Sequential mutations of a nanobody directed against a bacterial YdhG-like domain-containing protein

Target, a bacterial YdhG-like domain-containing protein: MSDSTVEDFLKSYNPEVRQLVLKTRAVVLAVIPDAIEQVDSPSKIIAYGFGLKYADLICAIAPYKSYVNLIFSQAAQLPDPRGLLTGTGKRARHVKIKTATDIESPGVRSLLEAAVASMTH

Starting nanobody, numbered sequentially rather than by an antibody scheme: QVQLQESGGGLVQAGGSLRLSCTVSGRTLGSDVLGWFRQAAGKGREFVAAMIWDRDITYHTDSVKGRFTISKDSAKNTMYLQMNSLKPEDTAVYYCAHIRRTYVDNLLSAVDNWGQGTQVTVSS

Co-folded model of the target and the binder:
């Protein structure tokens, strides 16, 4: 996937949010190195998965003005012993990332690993 | 904007083969997703196959898997659909499409540009 596509998407975000996105992206790709990365500018996300349909989506990065959400598309059943997931949707949950320390939490990597494992029911 | 022009449709007997082409113009393709959809008379458009242009990653709907192959020629900016072992139920107008994003329940809803379509008629 082209880094320039992600950089273009992030141009409208302040430097601190851009860095949070890039650090979150690095963790996602470290856990899922073969993920298909797709920037969706209208929806303002960077999506990761192994196919074309929503069922193939593992997670997405959504930047905001001062924070980033790491969204897990099928997270209602994910083990979350550190209580990082929030949200009330039927399937999706997210981890709110306000600082680099939030990205570095071992719970974030554990959630990503569990989400990947759940794709092979 | 991306422009899409299909060719290669026609009349063929069951068991036969056709190759459809989709020539892309108006921009240089990168990580774009291109696909084939089809529409039988009186029905909605349905997904057939797609590819991520930059990557050797392709997808086919179950009903055509093993019979249809999506491919490309980067030098000609052209995507192909090789259709083998054709059946009368494959009769449809086939459309080339640019898909603005993936990871949706209905890929049809994510199409932002269509070709004009090419008729494929498979006689029994």
């Amino acid at each position: 996937m082209s880094d320039s596509t992600v950089e273009d998407f992030l141009k409208s975000y302040n430097p601190e949010v851009r860095q949070l996105v890039l650090k979150t992206r690095a963790v996602v790709l470290a856990v899922i190195p073969d993920a298909i990365e797709q920037v969706d500018s209208p929806s303002k996300i960077i999506a990761y998965g192994f196919g074309l349909k929503y069922a193939d989506l593992i997670c997405a990065i959504a930047p905001y003005k001062s924070y980033v959400n790491l969204i897990f598309s099928q997270a209602a059943q994910l083990p979350d012993p550190r209580g990082l997931l929030t949200g009330t949707g039927k399937r999706a949950r997210h981890v709110k990332i306000k600082t680099a320390t939030d990205i570095e939490s071992p719970g974030v990597r554990s959630l990503l690993e569990a989400a990947v494992a759940s794709m092979t029911h | 904007q991306v422009q899409l022009q299909e060719s290669g449709g026609g009349l063929v007997q069951a068991g036969g083969s056709l190759r459809l082409s989709c020539t892309v113009s108006g921009r240089t393709l990168g990580s774009d997703v291109l696909g084939w959809f089809r529409q039988a008379a009186g029905k909605g458009r349905e997904f057939v196959a797609a590819m991520i242009w930059d990557r050797d990653i392709t997808y086919h709907t179950d009903s055509v898997k093993g019979r249809f192959t999506i491919s490309k020629d980067s030098a000609k900016n052209t995507m192909y659909l090789q259709m083998n072992s054709l059946k009368p139920e494959d009769t449809a107008v086939y459309y080339c499409a640019h898909i603005r994003r993936t990871y949706v329940d209905n890929l049809l809803s994510a199409v932002d540009n269509w070709g004009q379509g090419t008729q494929v008629t498979v006689s029994s």

All structures and outcomes described here were computed predictions, not experimental measurements.

In round 1, the sequence containing V33I, I52F, R55Q and Y103L was predicted to bind more loosely than the starting design, which remained the reference (the best design so far). The variant could not be placed reliably on the target. Binder Y103, in CDR3, had lain against target residues including A47, Y48 and L57 and hydrogen-bonded to the backbone of I36 and G49. Leucine may have filled this site poorly, although the other mutations, in CDR1 and CDR2, could also have contributed.

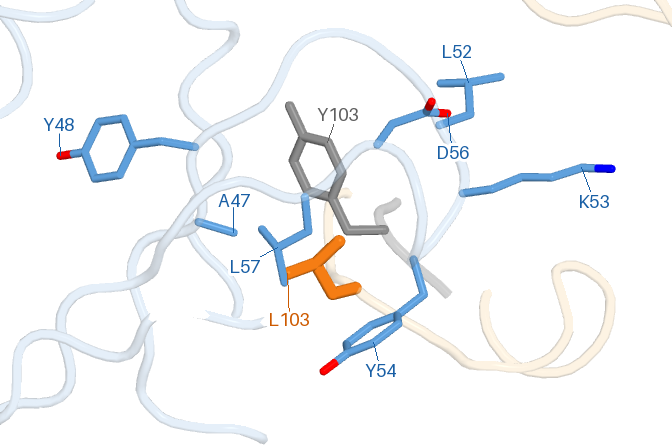
Y103L overlaid on the earlier pose near target A47, Y48 and L57, with the old side chain gray, the new one orange and target residues blue. Dashes in these pictures mark polar contacts in a single prediction; a bond that most other predictions lack is treated as absent in the text.

In round 2, the binder was changed by S31T, I52S, R101K and V104S, and predicted binding was impaired. No dependable complex emerged. In the reference, binder I52 had contacted target I36, and binder R101 had formed a salt bridge with target D40. The serines removed hydrophobic surface, a possible cause that was not tested separately.

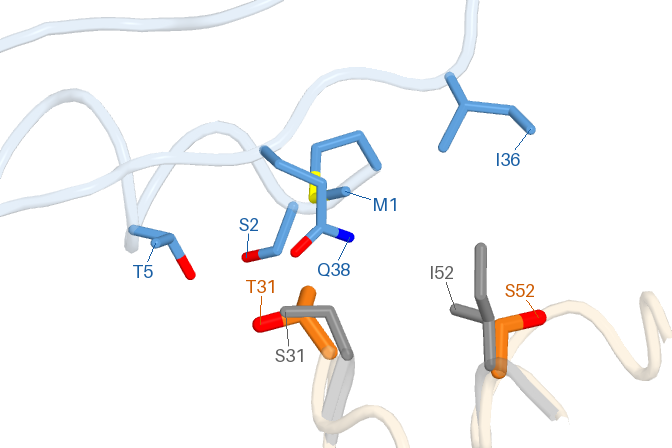
S31T and I52S overlaid on the earlier pose near target M1, I36 and Q38.

In round 3, the binder was modified through T102I, and its predicted affinity rose sharply. This CDR3 threonine had rested against target L52. Isoleucine kept that contact and added packing and a backbone hydrogen bond with target Q38, while binder Y103 lost contact with target K53. The larger, nonpolar side chain probably fitted the space between target Q38 and L52 better. This variant became the reference.

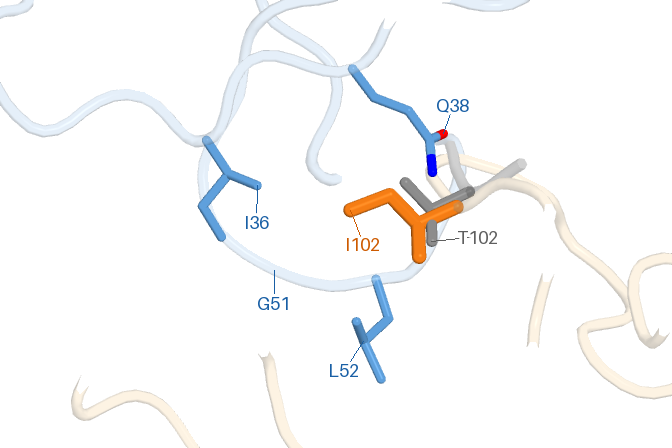
T102I with target I36, Q38, G51 and L52.

In round 4, the binder with S31K, R100N, Y103F and V104T was predicted to outbind the reference. K31 in CDR1 reached target S2 and formed a salt bridge with target E37. F103 occupied the aromatic site without the hydrogen bonds of the tyrosine hydroxyl, T104 kept the backbone pairing with target L52, and binder D105 gained a hydrogen bond to the backbone of target Y54. The gains apparently outweighed the loss of the salt bridges from binder positions 100 and 101 to target D40. No single mutation could be credited, and all four were carried forward.

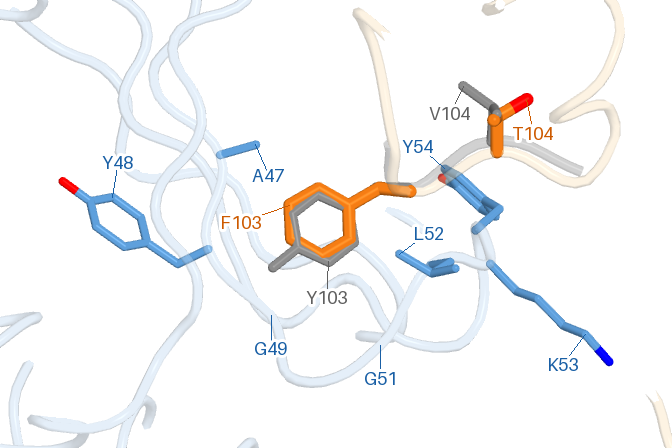
Y103F and V104T with target A47, Y48, G49 and L52.

In round 5, modelled binding after I52L, I102D, F103D and D105Y deteriorated severely, and the binder's position became uncertain. Binder I102 and F103 had covered a largely nonpolar surface that included target I36, A47 and L52. Burying aspartates there would probably be costly, although their effect was not separated from that of the other mutations.

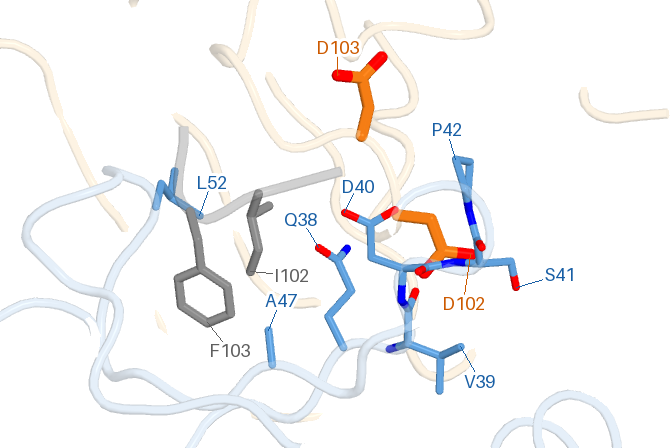
F103D and I102D overlaid on the earlier pose near target Q38, D40, A47 and L52.

In round 6, the combination of K31F, I57K, I102L and T104G was a large step backward in predicted binding. No reliable new contacts could be assigned. The mutations removed the charge that had paired with target E37, put a charge where binder I57 had met target I36, and replaced two β-branched CDR3 residues. The latter changes may have loosened a loop that depended on backbone hydrogen bonds.

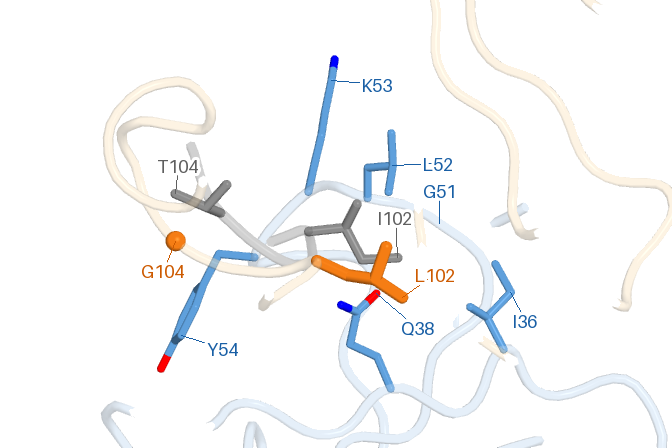
I102L and T104G with target Q38, L52 and Y54.

In round 7, the sequence containing F103W and L107Y was expected to bind more loosely. W103 still occupied the aromatic site and hydrogen-bonded to the backbone of target G51, while Y107 exchanged packing against target L52 for a hydrogen bond to its backbone. However, binder positions 103 and 104 lost their backbone pairing with target L52, and binder D105 lost its bond to target Y54. The bulkier side chains may have displaced CDR3. The round 4 design remained the reference.

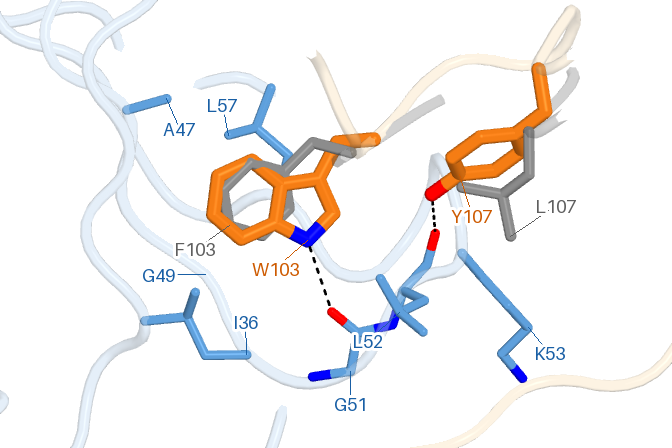
F103W and L107Y with target I36, G51, L52 and K53.

In round 8, the binder was changed by R101K and L107F, and predicted binding was enhanced. K101 formed a salt bridge with target D40, where arginine had only packed. F107 extended the leucine's contact with target L52 to K53, plausibly because a ring offers more surface to their aliphatic parts. Binder D105 paired with target K53 and binder I52 reached target L52, while hydrogen bonds from binder R55 and D105 to the target backbone disappeared. Both mutations entered the reference.

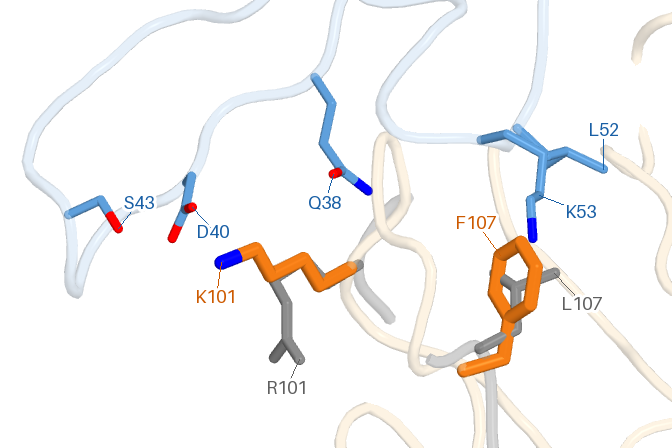
R101K and L107F with target D40, L52 and K53.

In round 9, the binder was modified through T104V and F107L, and its computed affinity fell. V104 preserved the backbone hydrogen bonds to target L52 and Y54, but L107 no longer reached target K53. Binder I52, Y59 and F103 also lost some packing, despite new hydrogen bonds from CDR2. This was consistent with a benefit from the ring at position 107, without excluding one from threonine at 104.

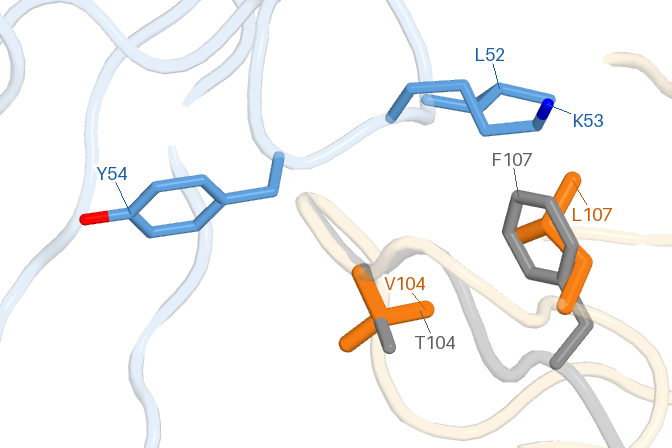
T104V and F107L with target L52, K53 and Y54.

In round 10, the binder with K31S, K101R, F103Y and T104V was predicted to underperform the reference. Each mutation restored a starting residue. R101 kept the salt bridge to target D40, and Y103 regained its hydrogen bonds to target I36 and G49, but V104 lost the backbone pairing with target L52 while retaining that with Y54. That loss may have mattered, since binder K31 had only grazed the target in the reference, but the cause was not isolated.

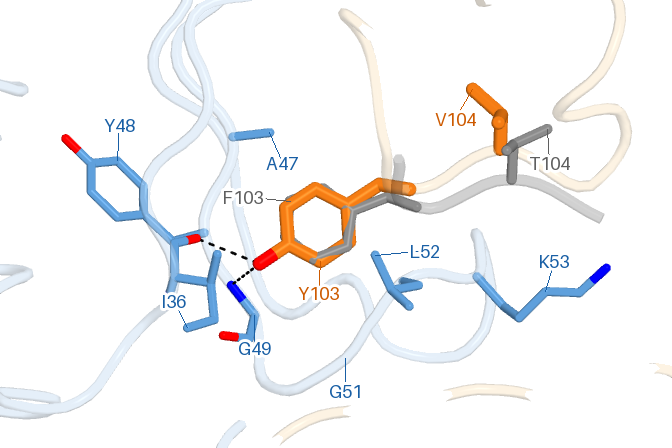
F103Y and T104V with target I36, G49 and L52.

In round 11, predicted binding after F103Y alone remained comparable. Tyrosine added hydrogen bonds to the backbone of target I36 and G49 but lost packing against I36 and G51. The new bonds may merely have repaid the lost packing and the cost of burying a hydroxyl group. The site appeared to accept either ring, and F103 was retained.

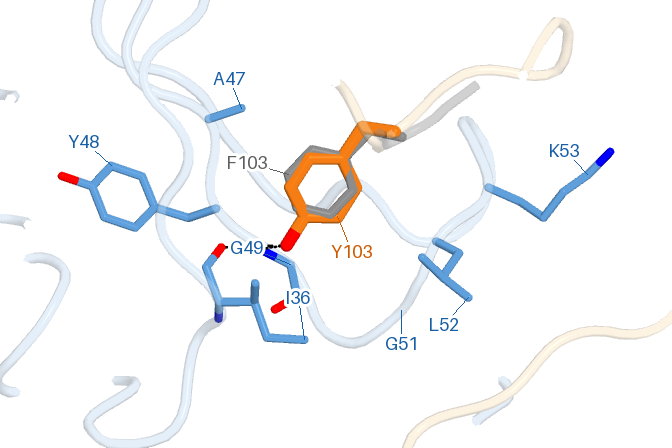
F103Y with target I36, A47, Y48, G49 and G51.

In round 12, K101R was neither a gain nor a loss in predicted binding. Arginine lay against target D40 without the salt bridge made by lysine, and K101 was retained. Because this mutation undid half of round 8 at no apparent cost, that earlier gain probably came mainly from L107F.

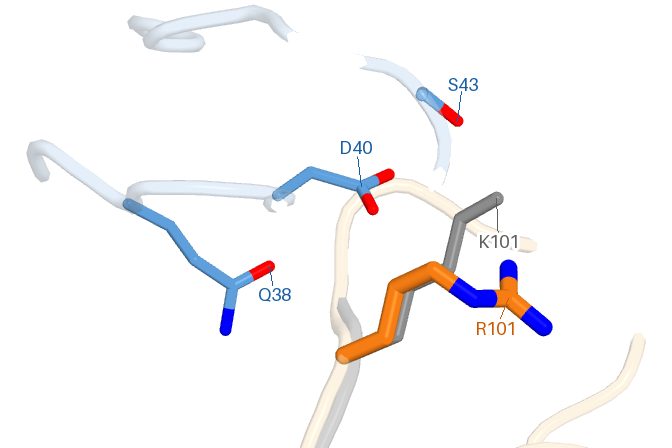
K101R with target Q38, D40 and S43.

In round 13, the sequence containing D105S was predicted to bind more loosely. Serine lost the salt bridge to target K53 and made only marginal contact with target Y54. Nearby, binder T104 lost its backbone pairing with target L52, and binder F103 and F107 lost contact with target G51 and K53, respectively. The aspartate therefore seemed both to complement the target's charge and to hold this part of CDR3 in place, and it was kept.

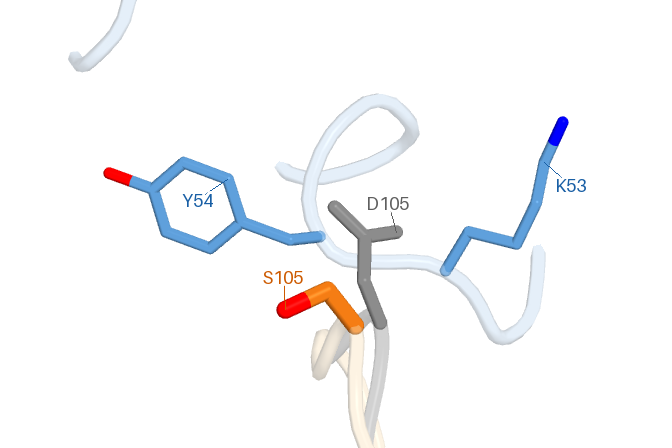
D105S with target K53 and Y54.

In round 14, the binder with I52V, T58L, Y59D and F103Y fell far short of the reference in predicted binding. The shorter V52 scarcely reached target I36 and L52, and position 58 stayed peripheral. D59 gave up the tyrosine's contact with target L52 and formed a salt bridge with target K53, while binder D105 lost its own, suggesting competition for that lysine. Since F103Y alone had been neutral, the CDR2 mutations were the likelier cause.

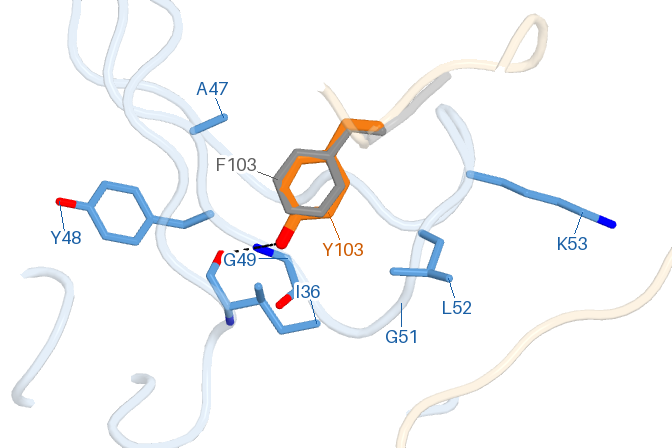
F103Y with target I36, G49, L52 and K53.

In round 15, modelled binding after K31L, I52W, R55K and F103L deteriorated greatly, leaving no trustworthy binding geometry. Binder R55 had hydrogen-bonded to the backbone of target D34, and binder I52 and F103 had both contacted target I36. As in round 1, a bulky residue at position 52 accompanied loss of the ring at 103, so crowding at one site could not be distinguished from underfilling of the other.

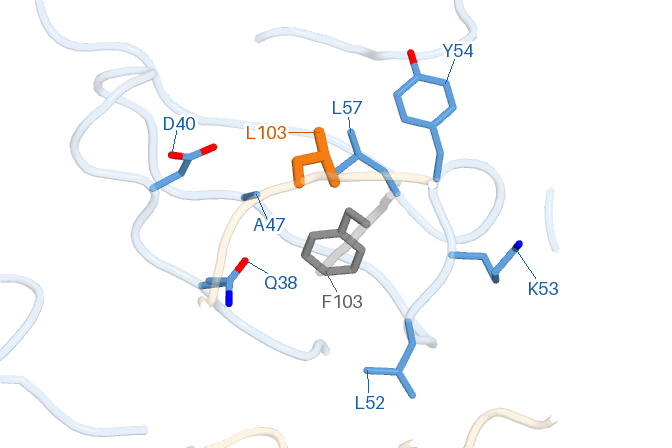
F103L overlaid on the earlier pose near target Q38, A47, L52 and L57.

The best design overall was that of round 8, which carried S31K, R100N, R101K, T102I, Y103F, V104T and L107F and was predicted to bind far better than the starting nanobody.

Final sequence: QVQLQESGGGLVQAGGSLRLSCTVSGRTLGKDVLGWFRQAAGKGREFVAAMIWDRDITYHTDSVKGRFTISKDSAKNTMYLQMNSLKPEDTAVYYCAHINKIFTDNFLSAVDNWGQGTQVTVSS

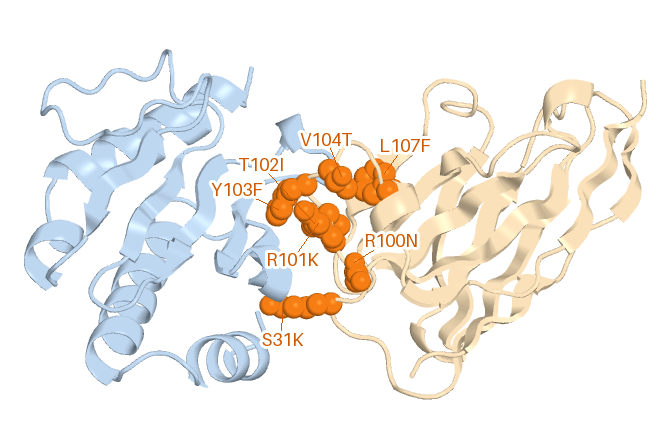
The final complex, with the target pale blue, the binder pale orange and side chains that differ from the start shown as orange spheres.

Taken together, the predictions favored an interface carried by CDR3. Binder position 103 was best served by phenylalanine or tyrosine against target A47, Y48, G49 and L57, and position 102 by isoleucine against target Q38 and L52, the clearest individual gain. Position 104 supplied backbone hydrogen bonds to target L52 and Y54, with threonine possibly preferable to valine. Around target K53, the predictions favored aspartate at binder position 105 and probably phenylalanine at 107, whereas either lysine or arginine served at 101 beside target D40. In CDR2, binder I52, I57 and Y59 provided hydrophobic cover for target I36 and L52.

The predictions disfavored replacing the aspartate at binder position 105 with serine. They also disfavored variants with leucine, aspartate or tryptophan at 103, aspartate or leucine at 102, glycine or serine at 104, charged residues at 57 or 59, or any tested replacement of I52, although each of these was examined only alongside other mutations.